Reshaping a minibinder against LolD

The starting design is a helical minibinder of 68 residues set against LolD, the ATP-binding protein of the lipoprotein-releasing system.

Target sequence: MLCDEGVVPALECRGLGKTYGTGRIVLAHLDFTLAPGEFVAIMGDSGVGKSTLLNLIAGLDSADSGDVIIDGSAVSRLDDNAATRLRRQKLGFVFQAFHVLPHLTLAQNVALPLLLNELPTAGALDMLAAVGLSGRGDDFPRQLSGGELQRVAIARALVHRPKLILADEPTGNLDPDTAHEVLGLFRTQSKATGAATIMVTHSEAAAAVADRILILSDGGLHASSSGRTAFSGSPPDARSAARSADDAR

Starting binder: SIYKKLMEKIEKEKDETKKQMLEFLLIYGPKSIIKIYADEIVNIEEKDQKELLIKLIKSLIKDYRENR

A model of the two together, with the target as the first chain:
Amino acid sequence: MLCDEGVVPALECRGLGKTYGTGRIVLAHLDFTLAPGEFVAIMGDSGVGKSTLLNLIAGLDSADSGDVIIDGSAVSRLDDNAATRLRRQKLGFVFQAFHVLPHLTLAQNVALPLLLNELPTAGALDMLAAVGLSGRGDDFPRQLSGGELQRVAIARALVHRPKLILADEPTGNLDPDTAHEVLGLFRTQSKATGAATIMVTHSEAAAAVADRILILSDGGLHASSSGRTAFSGSPPDARSAARSADDAR
Amino acid sequence: SIYKKLMEKIEKEKDETKKQMLEFLLIYGPKSIIKIYADEIVNIEEKDQKELLIKLIKSLIKDYRENR
């Protein structure tokens, strides 16, 4: 974590616990702090709890114990209406399936968070231009490639200047070259608007754009191995070498 | 709670448009869907397409209210 002293974190998770009714422990006293403007990737095996963590942070599900604090506000204590207002005001969302509404133009899709927060909608076109879709505001989603659709979703997530963006496998449906371009754009625009970002992914290539990489395992978040050390052409560590093609997911 | 019931509906839903609208309803609440689509419905020129969208929106709002 790279928080300056005295700065309110964008997100703080304090001792989060979550167990499903089957007795399966998903989160066990999870602690995490995210600085304003920080871009973090969270990796982990399929089914380990990455989506559960995002749902708890968004207030879409309740933790069994612990607290989620977004921009100084305790999300874990909000009722449904207050949690909905917080998501509308302070959060942006980027999903693998894009979730761009097919009956709305691109400008209308990007303007959604502005409309919901009673803000002027003129910024929607500026945001479209920022993601490389200048002049396309009157197009409909069916006219776009997957990469272009995700650029619209990124613009929509950022247009109201949220404190925190939650991204769930944001390039999982894209080919590698397109994914690389979209992720670079996502990082650049997140930084430009000052939003902190959590991106969950199983892709090492996707995670590489982040400021920090964390691993979700055993109900907690752990620093990635010492991968920040410069390689001098050395092979991957034994863990990576043992998991060649089988870990593609 | 309403989030659990909606999440179960989303997981079972095969119509991608309805699924996307249910997910927006889950995140932003029913007033968001009404506000967003009220303006767009005026702009739909094909009568059959407009009627289907209106029926979908009504169904989504009804599901939300009954699961409160």

The binder's second helix lays F24, I27 and Y28 across a hydrophobic surface that includes the target's F93, F95, L101, L112 and L116. From the first helix, Y3 reaches the target's L60, D80, T84 and R87, while the third and fourth helices lie near its L115 and H103, respectively. All structures here are predictions, and every outcome is computed from the modelled interface rather than measured.

Each mutant is made from the template, the best binder so far, and mutations always refer to binder positions.

What happens with Y3→R and Y64→L? Predicted affinity rises sharply, and this mutant becomes the template. The old Y3 hydrogen-bonds to the target's T84 and R87, whereas R3 forms a salt bridge with target D80 and a hydrogen bond to the backbone of target L60. Position 64 has no steady contact before or after. The charge pairing is a plausible cause, but this mutant cannot separate the two mutations.

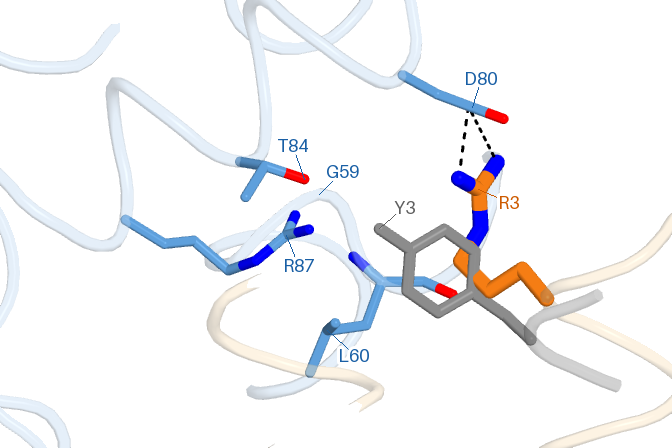
Y3→R, with the old side chain in gray, the new one in orange and the target's L60, D80, T84 and R87 in blue. The close-ups each come from a single predicted structure, whose polar contacts are dashed; the text counts only contacts that most of the models share.

How do K31→E and L60→M fare? The mutant greatly underperforms in silico and cannot be placed reliably on the target. Neither original residue, in the third and fourth helices respectively, touches LolD steadily, so the contacts do not explain the loss.

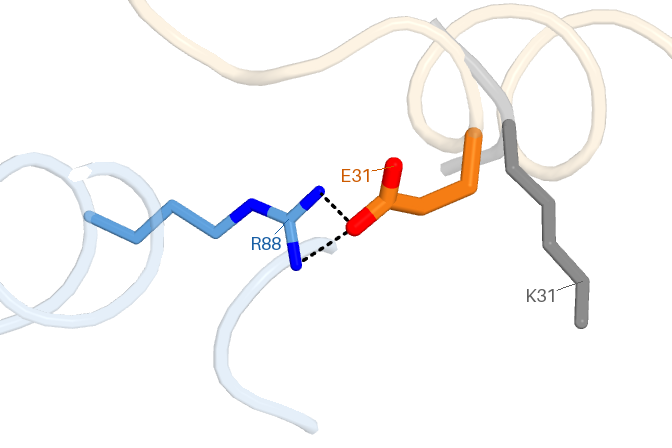
K31→E near the target's R88.

Does I27→L, in the second helix, make a difference? Predicted affinity holds about level, and the template keeps I27. Leucine retains the backbone hydrogen bond to target R87 and still lies against target F93 and F95, though it gives up target L60. The aromatic patch seems to accept either isomer.

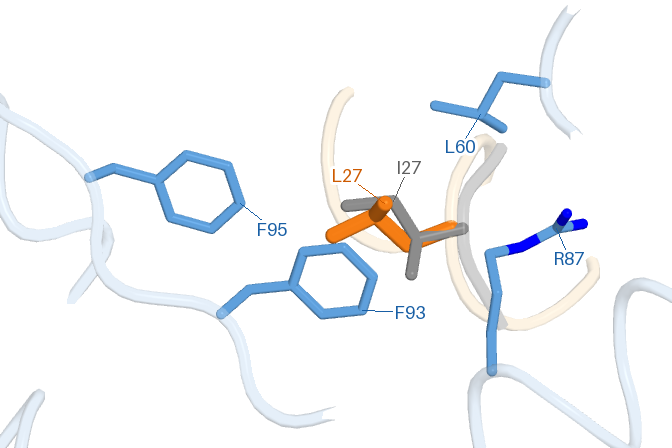
I27→L among the target's L60, R87, F93 and F95.

What about I36→L with L56→F? Predicted affinity falls steeply. In the third helix, L36 adds target L112 to the existing contacts with target L115 and L116, while position 56 only grazes target H103 either way. Elsewhere, the binder's F24 and Y28 lose the target's F95 and F93, which may outweigh the local gain.

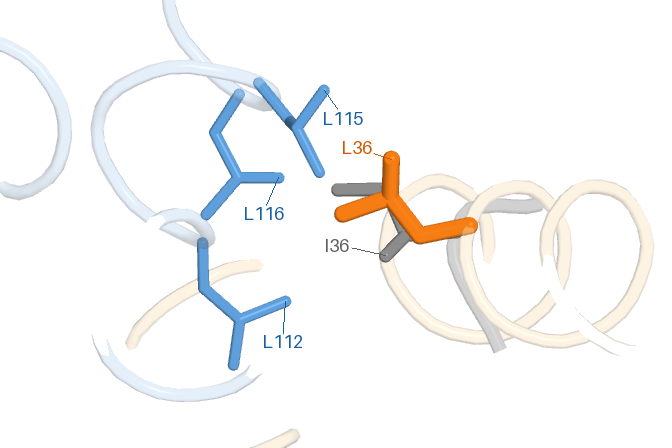
I36→L beside the target's L112, L115 and L116.

What does the reversal R3→Y do alone? It underperforms in silico, so R3 stays. Tyrosine recovers its hydrogen bonds to target T84 and R87 but forfeits the salt bridge with target D80. This isolates a benefit of arginine, probably its charge.

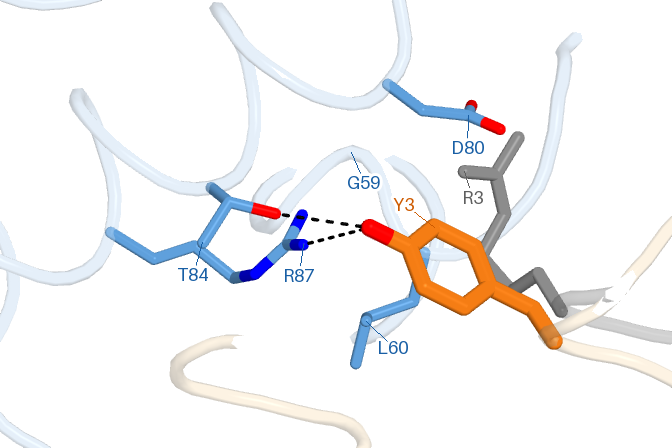
R3→Y with the target's L60, D80, T84 and R87.

What follows from Y28→M, at the end of the second helix? The mutant outperforms the template in silico by a wide margin and replaces it. Methionine keeps the backbone hydrogen bond to target R88 and the contact with target L116, but leaves target F93. The binder shifts, bringing its R3 to target T84, its F24 to target L116 and its K31 to target D80. A slimmer, flexible side chain may let the whole binder settle better.

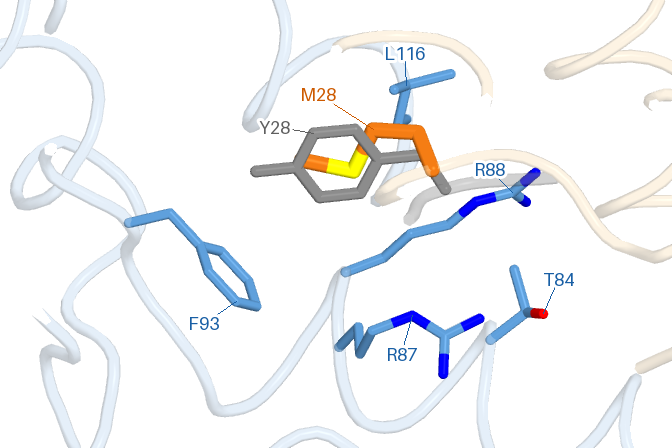
Y28→M near the target's R88, F93 and L116.

Do Q20→I and L60→Y change the picture? Predicted affinity is essentially unchanged, and neither is kept. In the second helix, I20 still touches target H99 and adds target L101. In the fourth, Y60 meets target L116 just as leucine does. An added hydrophobic contact need not bring a gain.

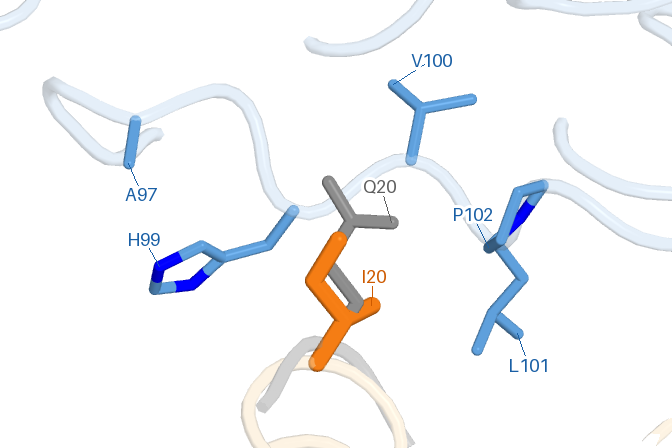
Q20→I by the target's H99, V100 and L101.

How does the design respond to F24→H and L64→V? Predicted affinity falls a long way, with no dependable binding arrangement. In the template, F24 nestles among the target's L101, L112 and L116, and L64 now rests on its L116, N117 and E118. Polar histidine may suit the leucines poorly, and valine may be too short.

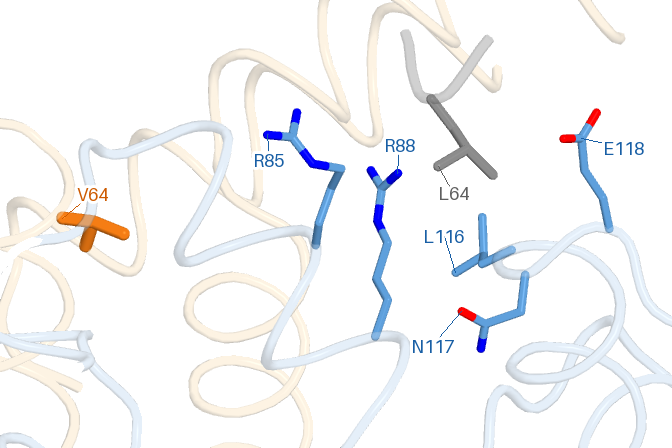
L64→V laid onto the template's pose, with the target's L116, N117 and E118.

What comes of E23→D with P30→Y? The pair underperforms heavily in silico, and its placement is uncertain. The template's E23 hydrogen-bonds to target H99, and its loop residue P30 brushes target D80, N81, T84 and R88. Aspartate may lack the reach, or replacing proline with a bulky ring may disturb the turn.

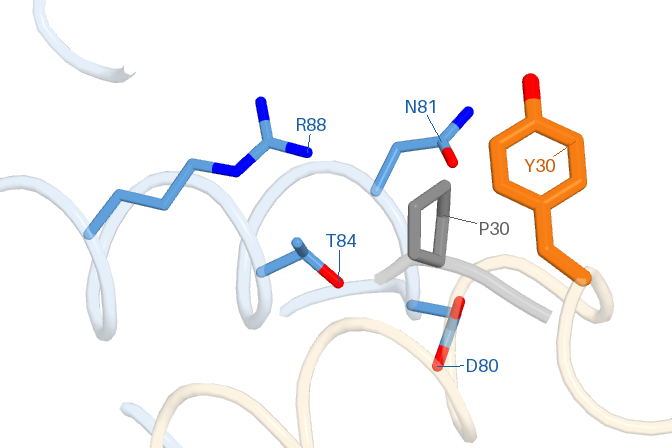
P30→Y laid onto the template's pose, with the target's D80, N81, T84 and R88.

And F24→K with R65→N? Predicted affinity falls sharply, and no trustworthy pose emerges. Lysine would put a charge among the target leucines around binder F24, while asparagine cannot keep the salt bridge from binder R65 to target E118. Either could be costly.

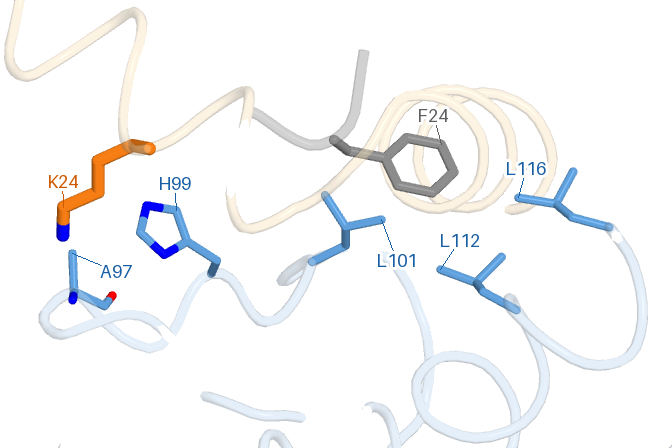
F24→K laid onto the template's pose, among the target's L101, L112 and L116.

Where do I27→V and I57→F lead? This mutant underperforms by far in silico, without a well-defined position on LolD. Valine shortens the side chain facing target F93 and F95, and phenylalanine enlarges the one that the fourth helix presents to target L112. A gap at one site or crowding at the other could be responsible.

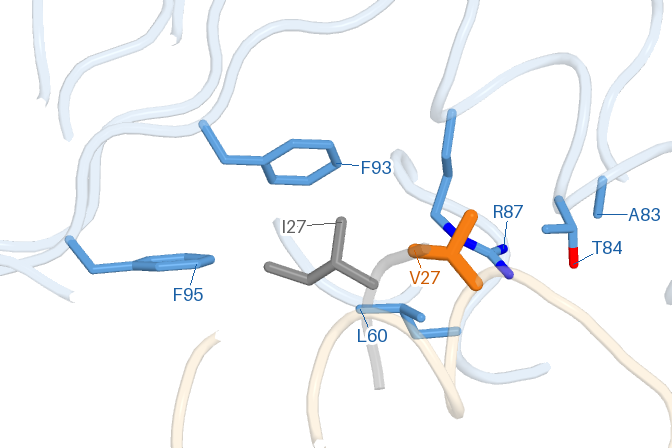
I27→V laid onto the template's pose, near the target's R87, F93 and F95.

What is the effect of G29→S and I61→M? There is a large fall in predicted affinity, and the docking becomes unreliable. The binder's loop residue G29 skims target T84, R87 and R88, and its I61 leans on target L115. The turn may need glycine's flexibility, or methionine may fit less well than isoleucine.

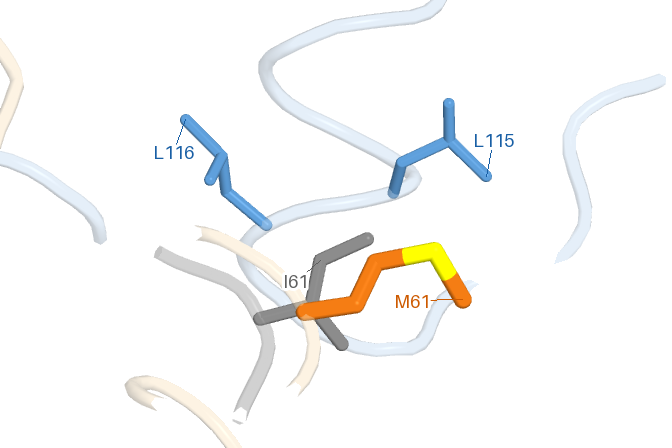
I61→M beside the target's L115 and L116.

How does R3→Y behave alongside Q20→E? The mutant strongly underperforms in silico and has no convincing pose. It removes the salt bridge to target D80 and puts a negative charge where binder Q20 meets target H99. The earlier single reversal suggests that tyrosine contributes, while glutamate's share is unknown.

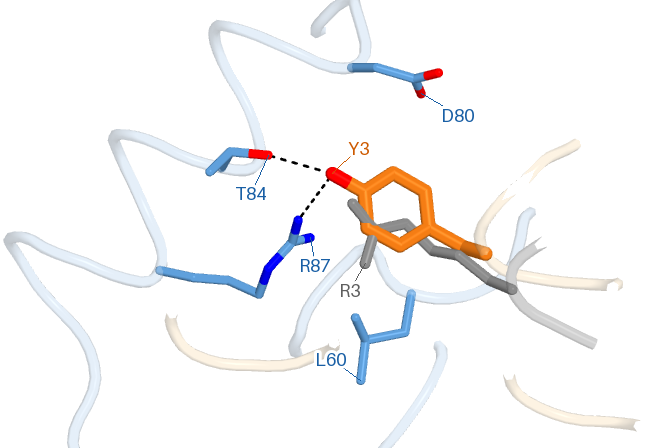
R3→Y facing the target's L60, D80, T84 and R87.

What if E23→M accompanies I27→L? Predicted affinity rises, and both enter the template. Position 23 trades its hydrogen bond to target H99 for a hydrophobic contact with target F95, while L27 preserves isoleucine's contacts. The binder's M28 also reaches target F93, its P30 settles on target T84, and its D63 forms a salt bridge with target R88. Since I27→L alone is neutral on an earlier template, methionine is the likelier contributor, though it is never tested alone.

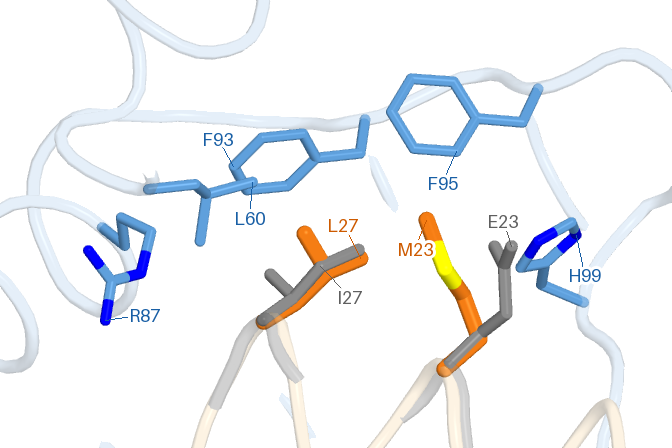
E23→M and I27→L with the target's R87, F93, F95 and H99.

How do Q20→F and L53→R compare with this template? They underperform in silico. Phenylalanine gains target L101, L112 and R156, but sacrifices the hydrogen bonds that Q20 now makes to the backbone of target A97 and H99. In the fourth helix, R53 touches target H103 in place of target L101 and L104. Either the lost hydrogen bonds or the lost hydrophobic contact could explain the result.

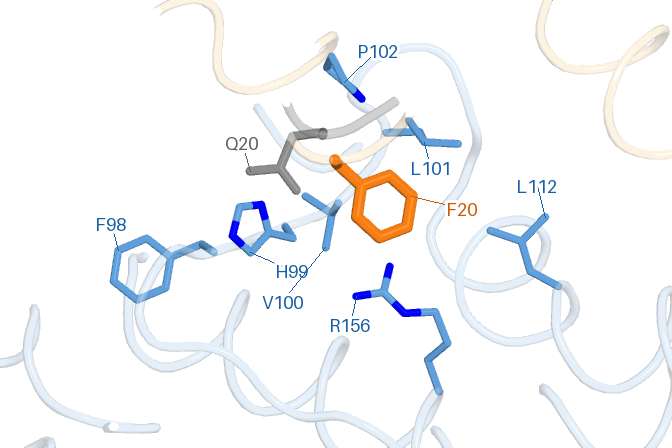
Q20→F near the target's H99, L101, L112 and R156.

Does Q49→L matter? Predicted affinity stays much the same, and the template stands. This fourth-helix glutamine hydrogen-bonds to target H103, which leucine hardly reaches, so that bond appears to add little.

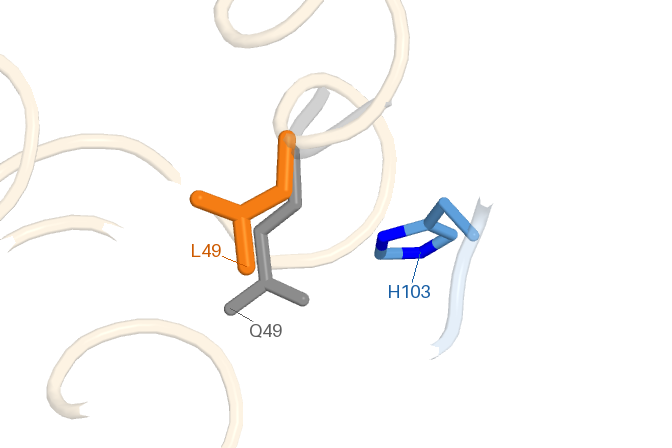
Q49→L next to the target's H103.

What does N67→G do in the binder's tail? The mutant is on a par with the template in silico and is not adopted. The hydrogen bond to target R85 survives, presumably because it uses the binder's backbone.

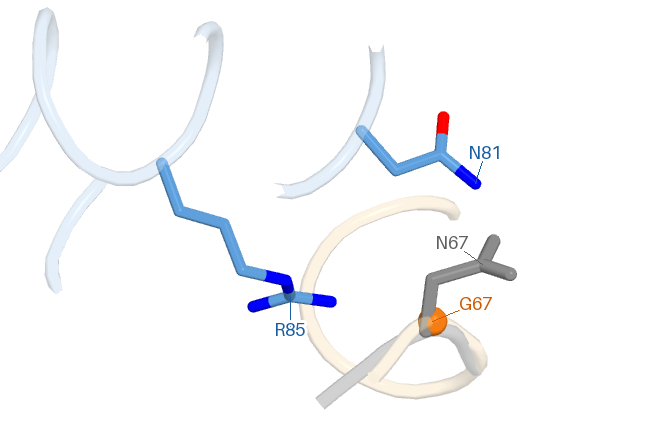
N67→G near the target's N81 and R85.

What results from M23→N with L27→I? Predicted affinity falls substantially. Asparagine leaves target F95 and only brushes target H99, while I27 stays on target F93 and F95 but lacks the backbone hydrogen bond to target R87. The salt bridge from binder D63 to target R88 also goes. Isoleucine serves in earlier templates, so suspicion rests mainly on the short, polar asparagine.

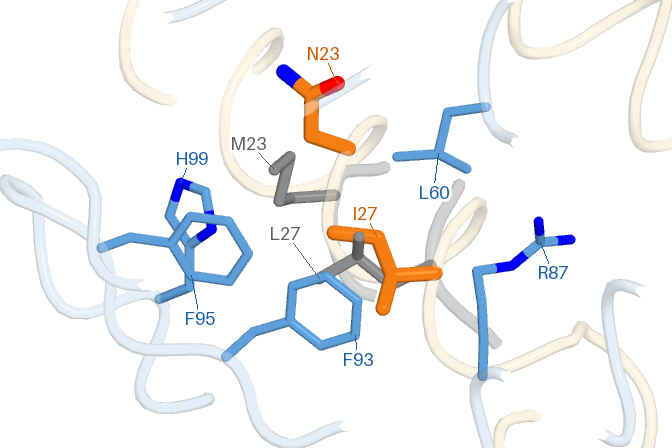
M23→N and L27→I with the target's R87, F93, F95 and H99.

The best design overall carries Y3→R, E23→M, I27→L, Y28→M and Y64→L. It far outperforms the starting design in silico, and its interface is predicted with confidence.

Final binder: SIRKKLMEKIEKEKDETKKQMLMFLLLMGPKSIIKIYADEIVNIEEKDQKELLIKLIKSLIKDLRENR

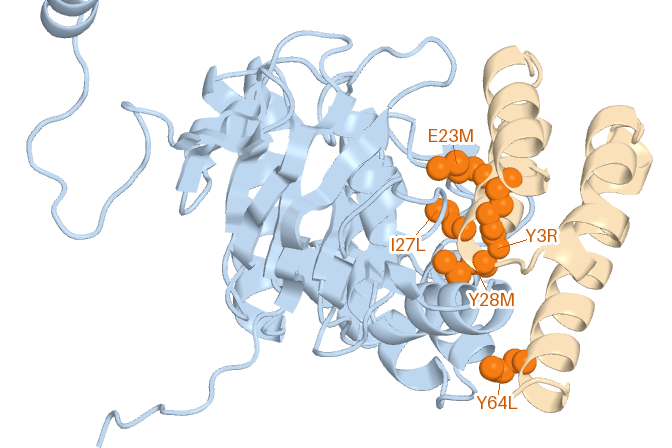
The final complex, with the target pale blue, the binder pale orange and the side chains that differ from the start as orange spheres.

Against LolD, the predictions favor a hydrophobic face on the binder's second helix: methionine at 23 and leucine or isoleucine at 27 for the target's F93 and F95 patch, phenylalanine at 24 for its leucines, and methionine rather than tyrosine at 28. The binder's L53, I57, L60 and L64 extend that face along the fourth helix. Around it, they favor arginine at 3 opposite target D80, and the best model has binder Q20 bonding to the target's backbone, binder D63 paired with target R88, and binder R65 and R68 paired with target E118.

The preferences for R3 and M28 are the clearest, since single mutations isolate them. The warnings come from paired mutations and are less certain: the predictions favor avoiding polar or charged side chains at binder positions 24 and 53, short ones at 23 and 27, added bulk at 56 and 57, and changes to the turn formed by G29 and P30.